This site on dihydrofolate reductase poses a problem of mixed chemistry. Leucine, proline and phenylalanine side chains form a nonpolar surface, while the surrounding loops and helices present charged groups and exposed backbone. A binder has to cover the former without stranding the latter away from water or a partner.

Target sequence: MMSHIVAMDENRVIGKDNGLPWHLPADLAYFKRVTMGHAIVMGRKTFEAIGRPLPGRENIVVTRNRSFRPEGCLVLHSLDEVKQWAAGRNDEEVFIIGGAELFQATMPLADRLYVTKIFASFPGDTFYPPISEQEWEIVSYTQGTIDEKNRYDHAFLIYERKTGRA

Starting design, a helical minibinder of 75 residues: MKKSEAKKWLKDLLAEGLSDADVYYKIADYLLKNGFTLKQASQFGTAFFLMQTGDEEEFKNELYDYLEEIIDKFQ

A model of the two together, with the target as the first chain:
Amino acid sequence: MMSHIVAMDENRVIGKDNGLPWHLPADLAYFKRVTMGHAIVMGRKTFEAIGRPLPGRENIVVTRNRSFRPEGCLVLHSLDEVKQWAAGRNDEEVFIIGGAELFQATMPLADRLYVTKIFASFPGDTFYPPISEQEWEIVSYTQGTIDEKNRYDHAFLIYERKTGRA
Amino acid sequence: MKKSEAKKWLKDLLAEGLSDADVYYKIADYLLKNGFTLKQASQFGTAFFLMQTGDEEEFKNELYDYLEEIIDKFQ
């Protein structure tokens, strides 16, 4: 089972200058809770933005650079390798965590989207692809709490792919 | 900045029993005041959140090692 996990603003901004344009600790806590014990799959730039393999998770980096061999990670070199690796996982939930190119390439394969929606607009250079309401339905909506440490209105959404044959 | 001073500061901070959000912002502020860019400070603060596991001692040791690594790389 392949899932996306992503935080985005009202315009689907997910990044600026290889970083997050916001500070939202509640989203970081949510990301950790959801991904703990699972495989996480990311592009090289996302790995570099995180800085280290995340403990308690299997870290997979996707890059065409065959010399890129970070300690503590499995490296895959193409979307086909990702598909083949995922097929061998006995239907375990694996998480695509970014960046934009990997989200775009794996959207046709994804079964579930974990979306943190931030109800604000930020300058950004990196975007999540549009989520089609014809293909996806919201199955969970959890309102986030604004407080001194979490200063943007936000909600945690889970989308599931609509079955074409249901 | 000196690795030993930064590690001691972080160790003392983690012992205060603050919320994860409070720790996140205190880490970012400390690194900014010590010559890291906003991006670098945010990266380490995010790591504090995301590197936590059920094994507190392993987490802390990994975090201290990462702090030393970023001091070497960015200063």

All structures and binding outcomes here are computed predictions, and none comes from an experiment. Each step mutates the binder in its best form so far, called the reference, and is judged against it.

## Step 1: p.Phe49Trp

The call for p.Phe49Trp is that predicted binding is sharply down. In the reference, Phe49 on binder helix 3 rests against target Pro25, Leu28 and Ala29. With tryptophan, no reliable bound arrangement emerges, perhaps because the double ring is too bulky for this patch. Phe49 stays.

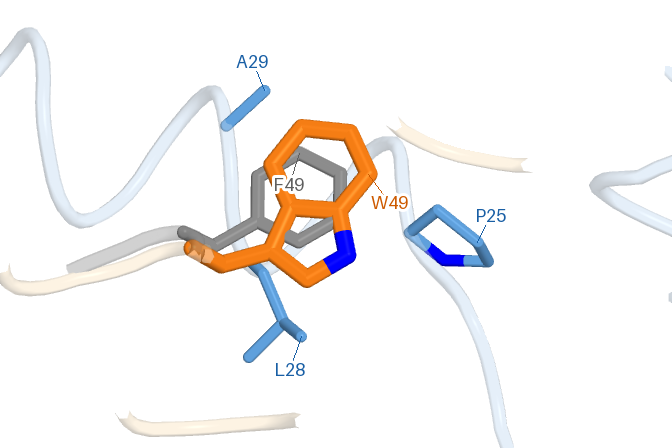
The site of p.Phe49Trp, with the old side chain in gray, the new one in orange, and target Pro25, Leu28 and Ala29 in blue. In every panel, a dashed line is a polar contact in that particular model; the text follows the consensus of the predictions, so the two can differ.

## Step 2: p.Tyr24Ser

For p.Tyr24Ser, modelled affinity is far lower than the reference's. Tyr24 on binder helix 2 hydrogen-bonds to target His23 and lies against His23, Pro25 and Leu28. The serine variant cannot be placed on the target with confidence. Serine keeps a hydroxyl but probably lacks the reach and nonpolar surface of the ring, so Tyr24 is retained.

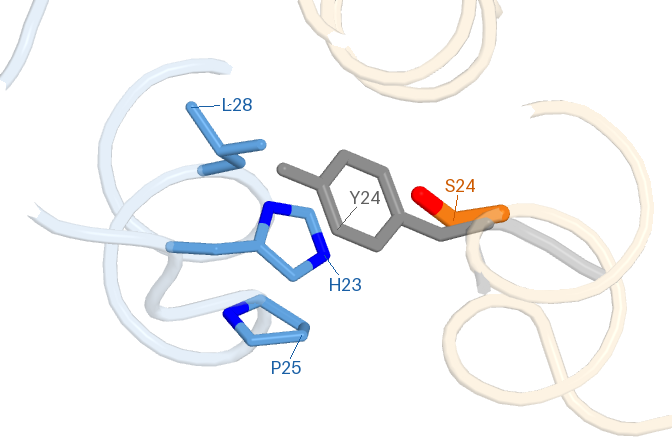
The p.Tyr24Ser mutation beside target His23, Pro25 and Leu28.

## Step 3: p.Phe49Tyr

The p.Phe49Tyr variant is expected to be about as able to bind as the reference. Tyrosine covers target Pro25, Leu28 and Ala29 just as phenylalanine does, and its hydroxyl appears tolerated without finding a partner. The mutation is not carried forward.

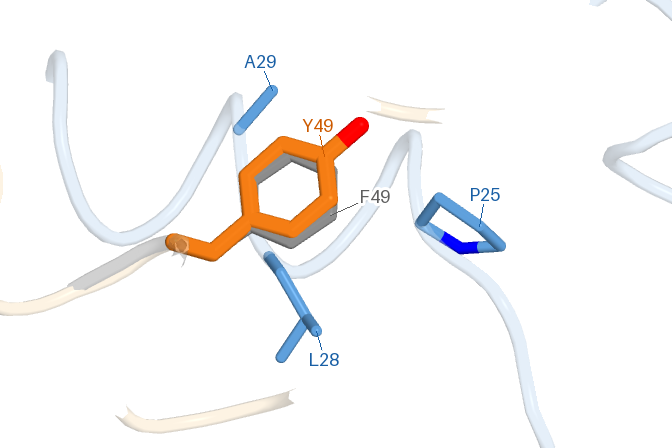
The p.Phe49Tyr mutation with target Pro25, Leu28 and Ala29.

## Step 4: p.Glu62Ile

With p.Glu62Ile, predicted binding is up. Glu62 on binder helix 4 forms a salt bridge with target Arg52. Isoleucine gives that up and meets target Pro55, while binder Met51 gains contact with Arg52. The bridge may be worth little because binder Glu69 already pairs with the same arginine. This variant becomes the reference.

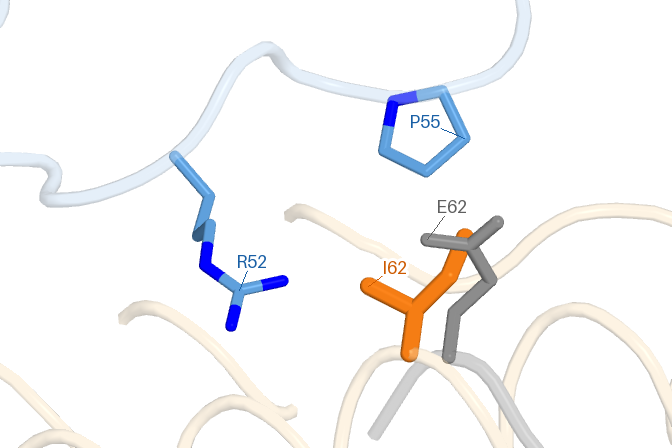
The p.Glu62Ile mutation near target Arg52 and Pro55.

## Step 5: p.Asp20Ala and p.Tyr25Arg

Together, p.Asp20Ala and p.Tyr25Arg give much lower computed affinity. On binder helix 2, Asp20 only grazes target Lys32, whereas Tyr25 lies against target His23, Pro25 and Lys149 and hydrogen-bonds to the Lys149 backbone. The double mutant has no dependable docking geometry. Replacing a well-seated ring with a positive charge beside a lysine is a plausible cause, but neither mutation is tested alone. Both are dropped.

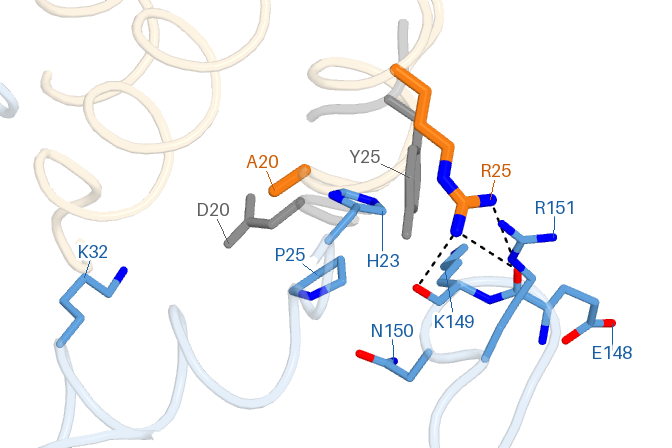
The p.Asp20Ala and p.Tyr25Arg mutations, with target residues including His23, Pro25, Lys32 and Lys149.

## Step 6: p.Gln43Arg

The p.Gln43Arg mutation is predicted to leave the binder less able to bind. Gln43 on binder helix 3 hydrogen-bonds to the backbone of target Glu48 and Ala49 and sits against Ala49. Arginine keeps only the bond to Glu48, suggesting that the shorter, neutral amide fits better. A new hydrogen bond from binder Gln52 to target Lys32 does not make up the loss, and Gln43 stays.

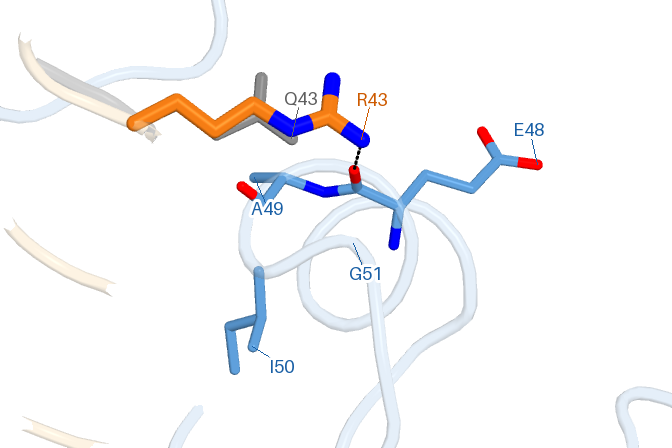
The p.Gln43Arg mutation alongside target Glu48, Ala49, Ile50 and Gly51.

## Step 7: p.Phe36Tyr and p.Phe49Tyr

The call for p.Phe36Tyr with p.Phe49Tyr is a steep fall in predicted binding. Binder loop position 36 has no lasting target contact before or after, position 49 still covers target Pro25, Leu28 and Ala29, and binder Gln52 gains packing and a hydrogen bond with target Lys32. These contacts do not explain the fall. Since p.Phe49Tyr is neutral on the starting design, suspicion rests on p.Phe36Tyr or the combination. Neither is kept.

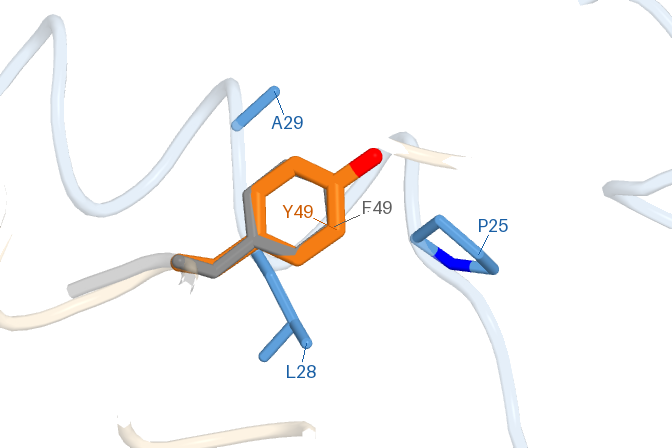
The p.Phe49Tyr member of the pair, with target Pro25, Leu28 and Ala29.

## Step 8: p.Met51Trp

For p.Met51Trp, modelled affinity is far below the reference's. Met51 on binder helix 3 nestles against target Arg52 and Pro55, and the tryptophan variant yields no convincing complex. A flexible chain can probably follow this target loop where a broad, rigid ring cannot. Met51 remains.

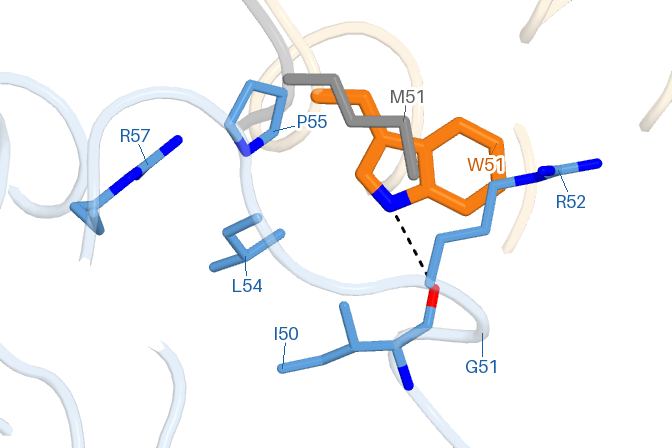
The p.Met51Trp mutation with target residues including Arg52, Leu54, Pro55 and Arg57.

## Step 9: p.Leu38Ala

The p.Leu38Ala variant is expected to be better able to bind. Leu38 on binder helix 3 only brushes target His23, and alanine makes no persistent contact, so the contacts offer little explanation. Removing a poorly used nonpolar side chain might let its neighbours settle. The variant becomes the reference.

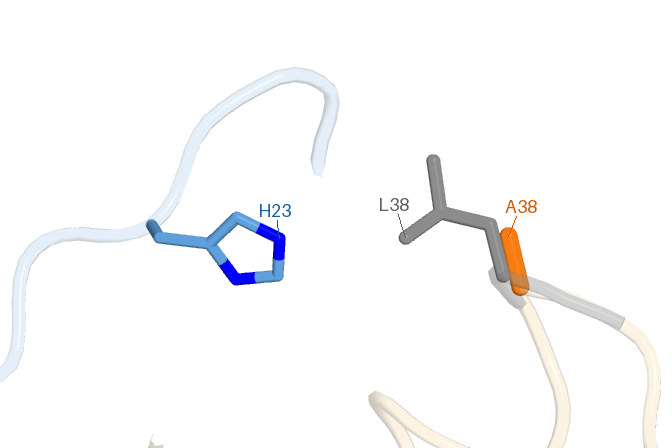
The p.Leu38Ala mutation near target His23.

## Step 10: p.Phe49Ile

With p.Phe49Ile, predicted binding goes up. Isoleucine stays against target Pro25 and Leu28 but no longer reaches Ala29. Given that tyrosine matches phenylalanine and tryptophan fares far worse, this patch seems to prefer a compact nonpolar side chain. Ile49 joins Ala38 and Ile62 in the reference.

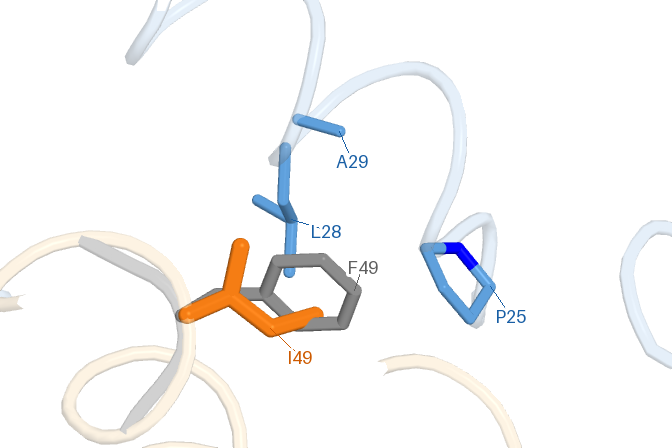
The p.Phe49Ile mutation beside target Pro25, Leu28 and Ala29.

## Step 11: p.Ala38Glu

For p.Ala38Glu, computed affinity is similar to the reference's. Neither side chain holds a stable contact with the target, which may be why the added charge matters so little. The reference is unchanged.

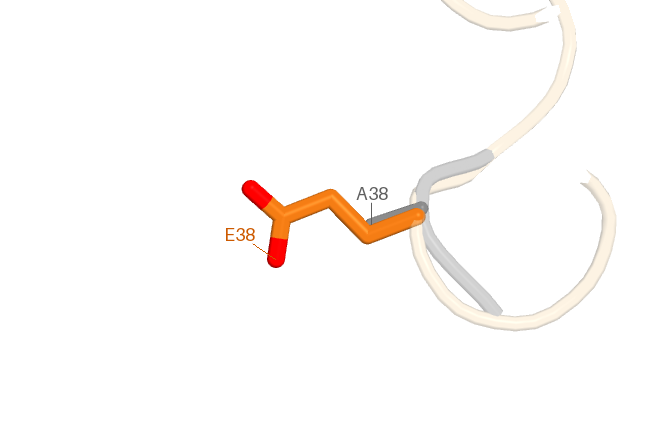
The p.Ala38Glu mutation, with no target residue near enough to draw.

## Step 12: p.Tyr66Phe

The p.Tyr66Phe mutation is predicted to leave the binder about as able to bind. Either ring on binder helix 4 lies against target Gly51 and Arg52, so the hydroxyl looks dispensable. Elsewhere, binder Met51 gains contact with target Leu54, binder Gln43 loses its packing against target Ala49, and binder Asp65 trades its salt bridge with target Arg52 for a backbone hydrogen bond. Tyr66 stays.

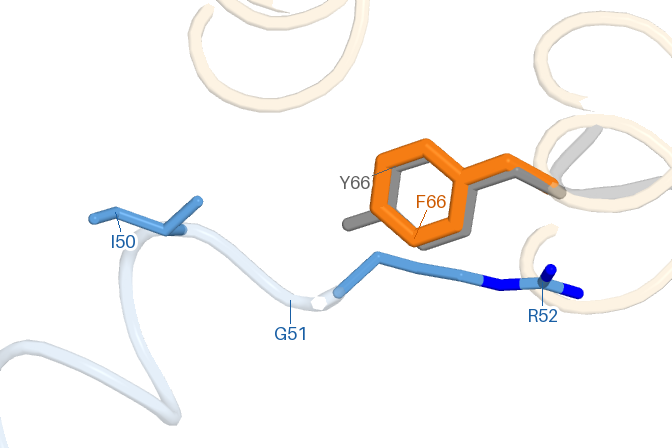
The p.Tyr66Phe mutation with target Ile50, Gly51 and Arg52.

## Step 13: p.Ile62Asn

The call for p.Ile62Asn is that predicted binding is flat. Asparagine exchanges contact with target Pro55 for a hydrogen bond to target Arg52. That arginine loses its packing with binder Met51 and its salt bridge with binder Asp65, and binder Gln52 comes away from target Lys32. Because a polar residue does as well as isoleucine, the gain in step 4 may owe more to removing glutamate than to adding nonpolar contact. Ile62 is retained.

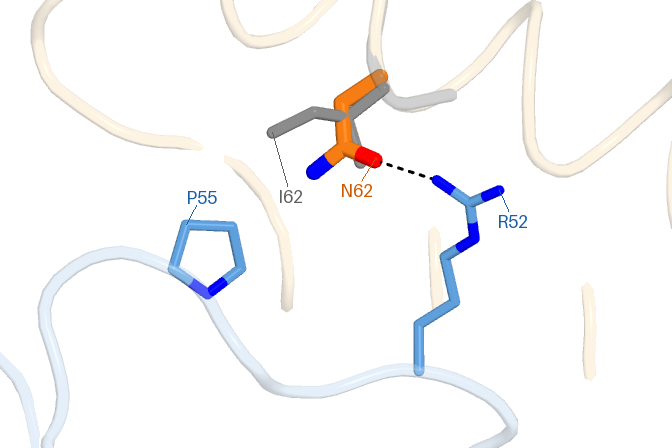
The p.Ile62Asn mutation near target Arg52 and Pro55.

## Step 14: p.Gln52Trp

For p.Gln52Trp, modelled affinity is much lower. Gln52, in the binder loop after helix 3, leans on target Lys32. Tryptophan merely skims target Lys32 and Met36, although the backbone of binder Ile49 gains a hydrogen bond to Lys32. The large ring probably finds nowhere to bury itself, and the mutation is set aside.

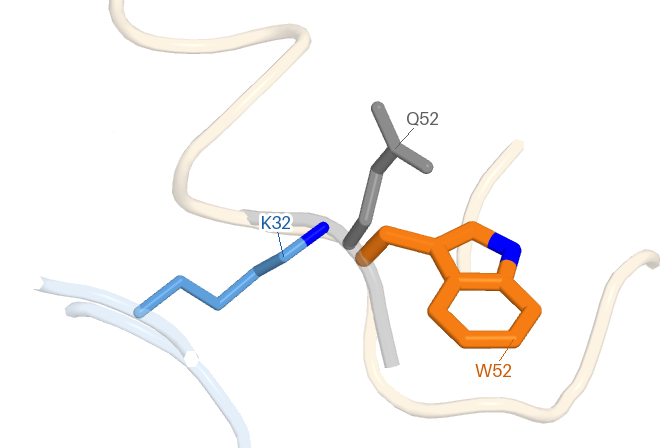
The p.Gln52Trp mutation beside target Lys32.

## Step 15: p.Asp65Ser

The p.Asp65Ser variant is expected to bind about as well as the reference. Asp65 on binder helix 4 forms a salt bridge with target Arg52, which serine replaces with side-chain and backbone hydrogen bonds. The exchange appears roughly even, and Asp65 stays.

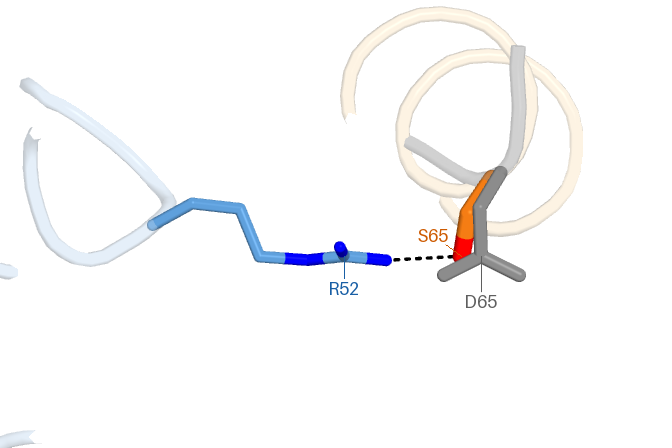
The p.Asp65Ser mutation with target Arg52.

## Step 16: p.Ala28Ile and p.Ala38Glu

With p.Ala28Ile and p.Ala38Glu together, predicted binding is up. Neither binder alanine consistently touches the target. Now Ile28 on binder helix 2 lightly touches target His23 and binder Glu38 hydrogen-bonds to it, while binder Gln43 loses its hydrogen bonds to the backbone of target Glu48 and Ala49. Since p.Ala38Glu alone is neutral on this same reference, the gain seems to need Ile28, acting either by itself or by helping Glu38 meet the histidine. Both mutations are kept.

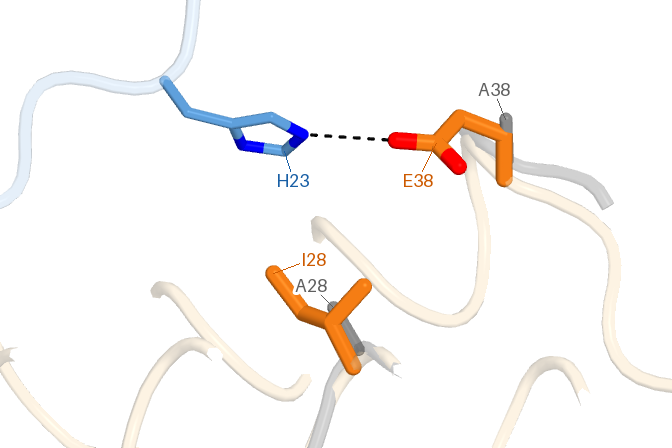
The p.Ala28Ile and p.Ala38Glu mutations with target His23.

## The resulting design

The best design overall is that of step 16, carrying p.Ala28Ile, p.Leu38Glu, p.Phe49Ile and p.Glu62Ile relative to the start. Its predicted binding is far better than the starting design's, and its interface is modelled with confidence.

Final sequence: MKKSEAKKWLKDLLAEGLSDADVYYKIIDYLLKNGFTEKQASQFGTAFILMQTGDEEEFKNILYDYLEEIIDKFQ

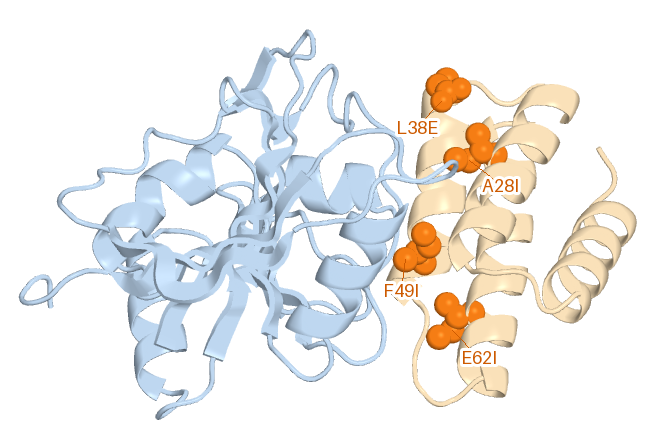
The whole final complex, with the target in pale blue, the binder in pale orange, and side chains that differ from the start as orange spheres.

## What this target wants

The predictions favor close nonpolar cover of target His23, Pro25 and Leu28, using aromatic rings at binder positions 24 and probably 25 and a compact residue such as isoleucine at 49. They also favor binder Ile28 and Glu38 as a pair beside that histidine. Binder Leu50 meets target Leu28, Phe31 and Leu54, binder Asp22 pairs with target Lys149, and binder Lys39 bonds to the backbone of target Asp17, though no mutation tests these contacts.

Around target Arg52 and Pro55, the predictions favor flexible methionine at binder position 51 and an uncharged residue at 62. They accept aspartate or serine at 65, and tyrosine or phenylalanine at 66.

In the binder, they argue against tryptophan at 49, 51 or 52, serine at 24, arginine at 43, and the pairings of Ala20 with Arg25 and Tyr36 with Tyr49. Across this site, the predictions reward a side chain that fits more than one that adds bulk or another salt bridge.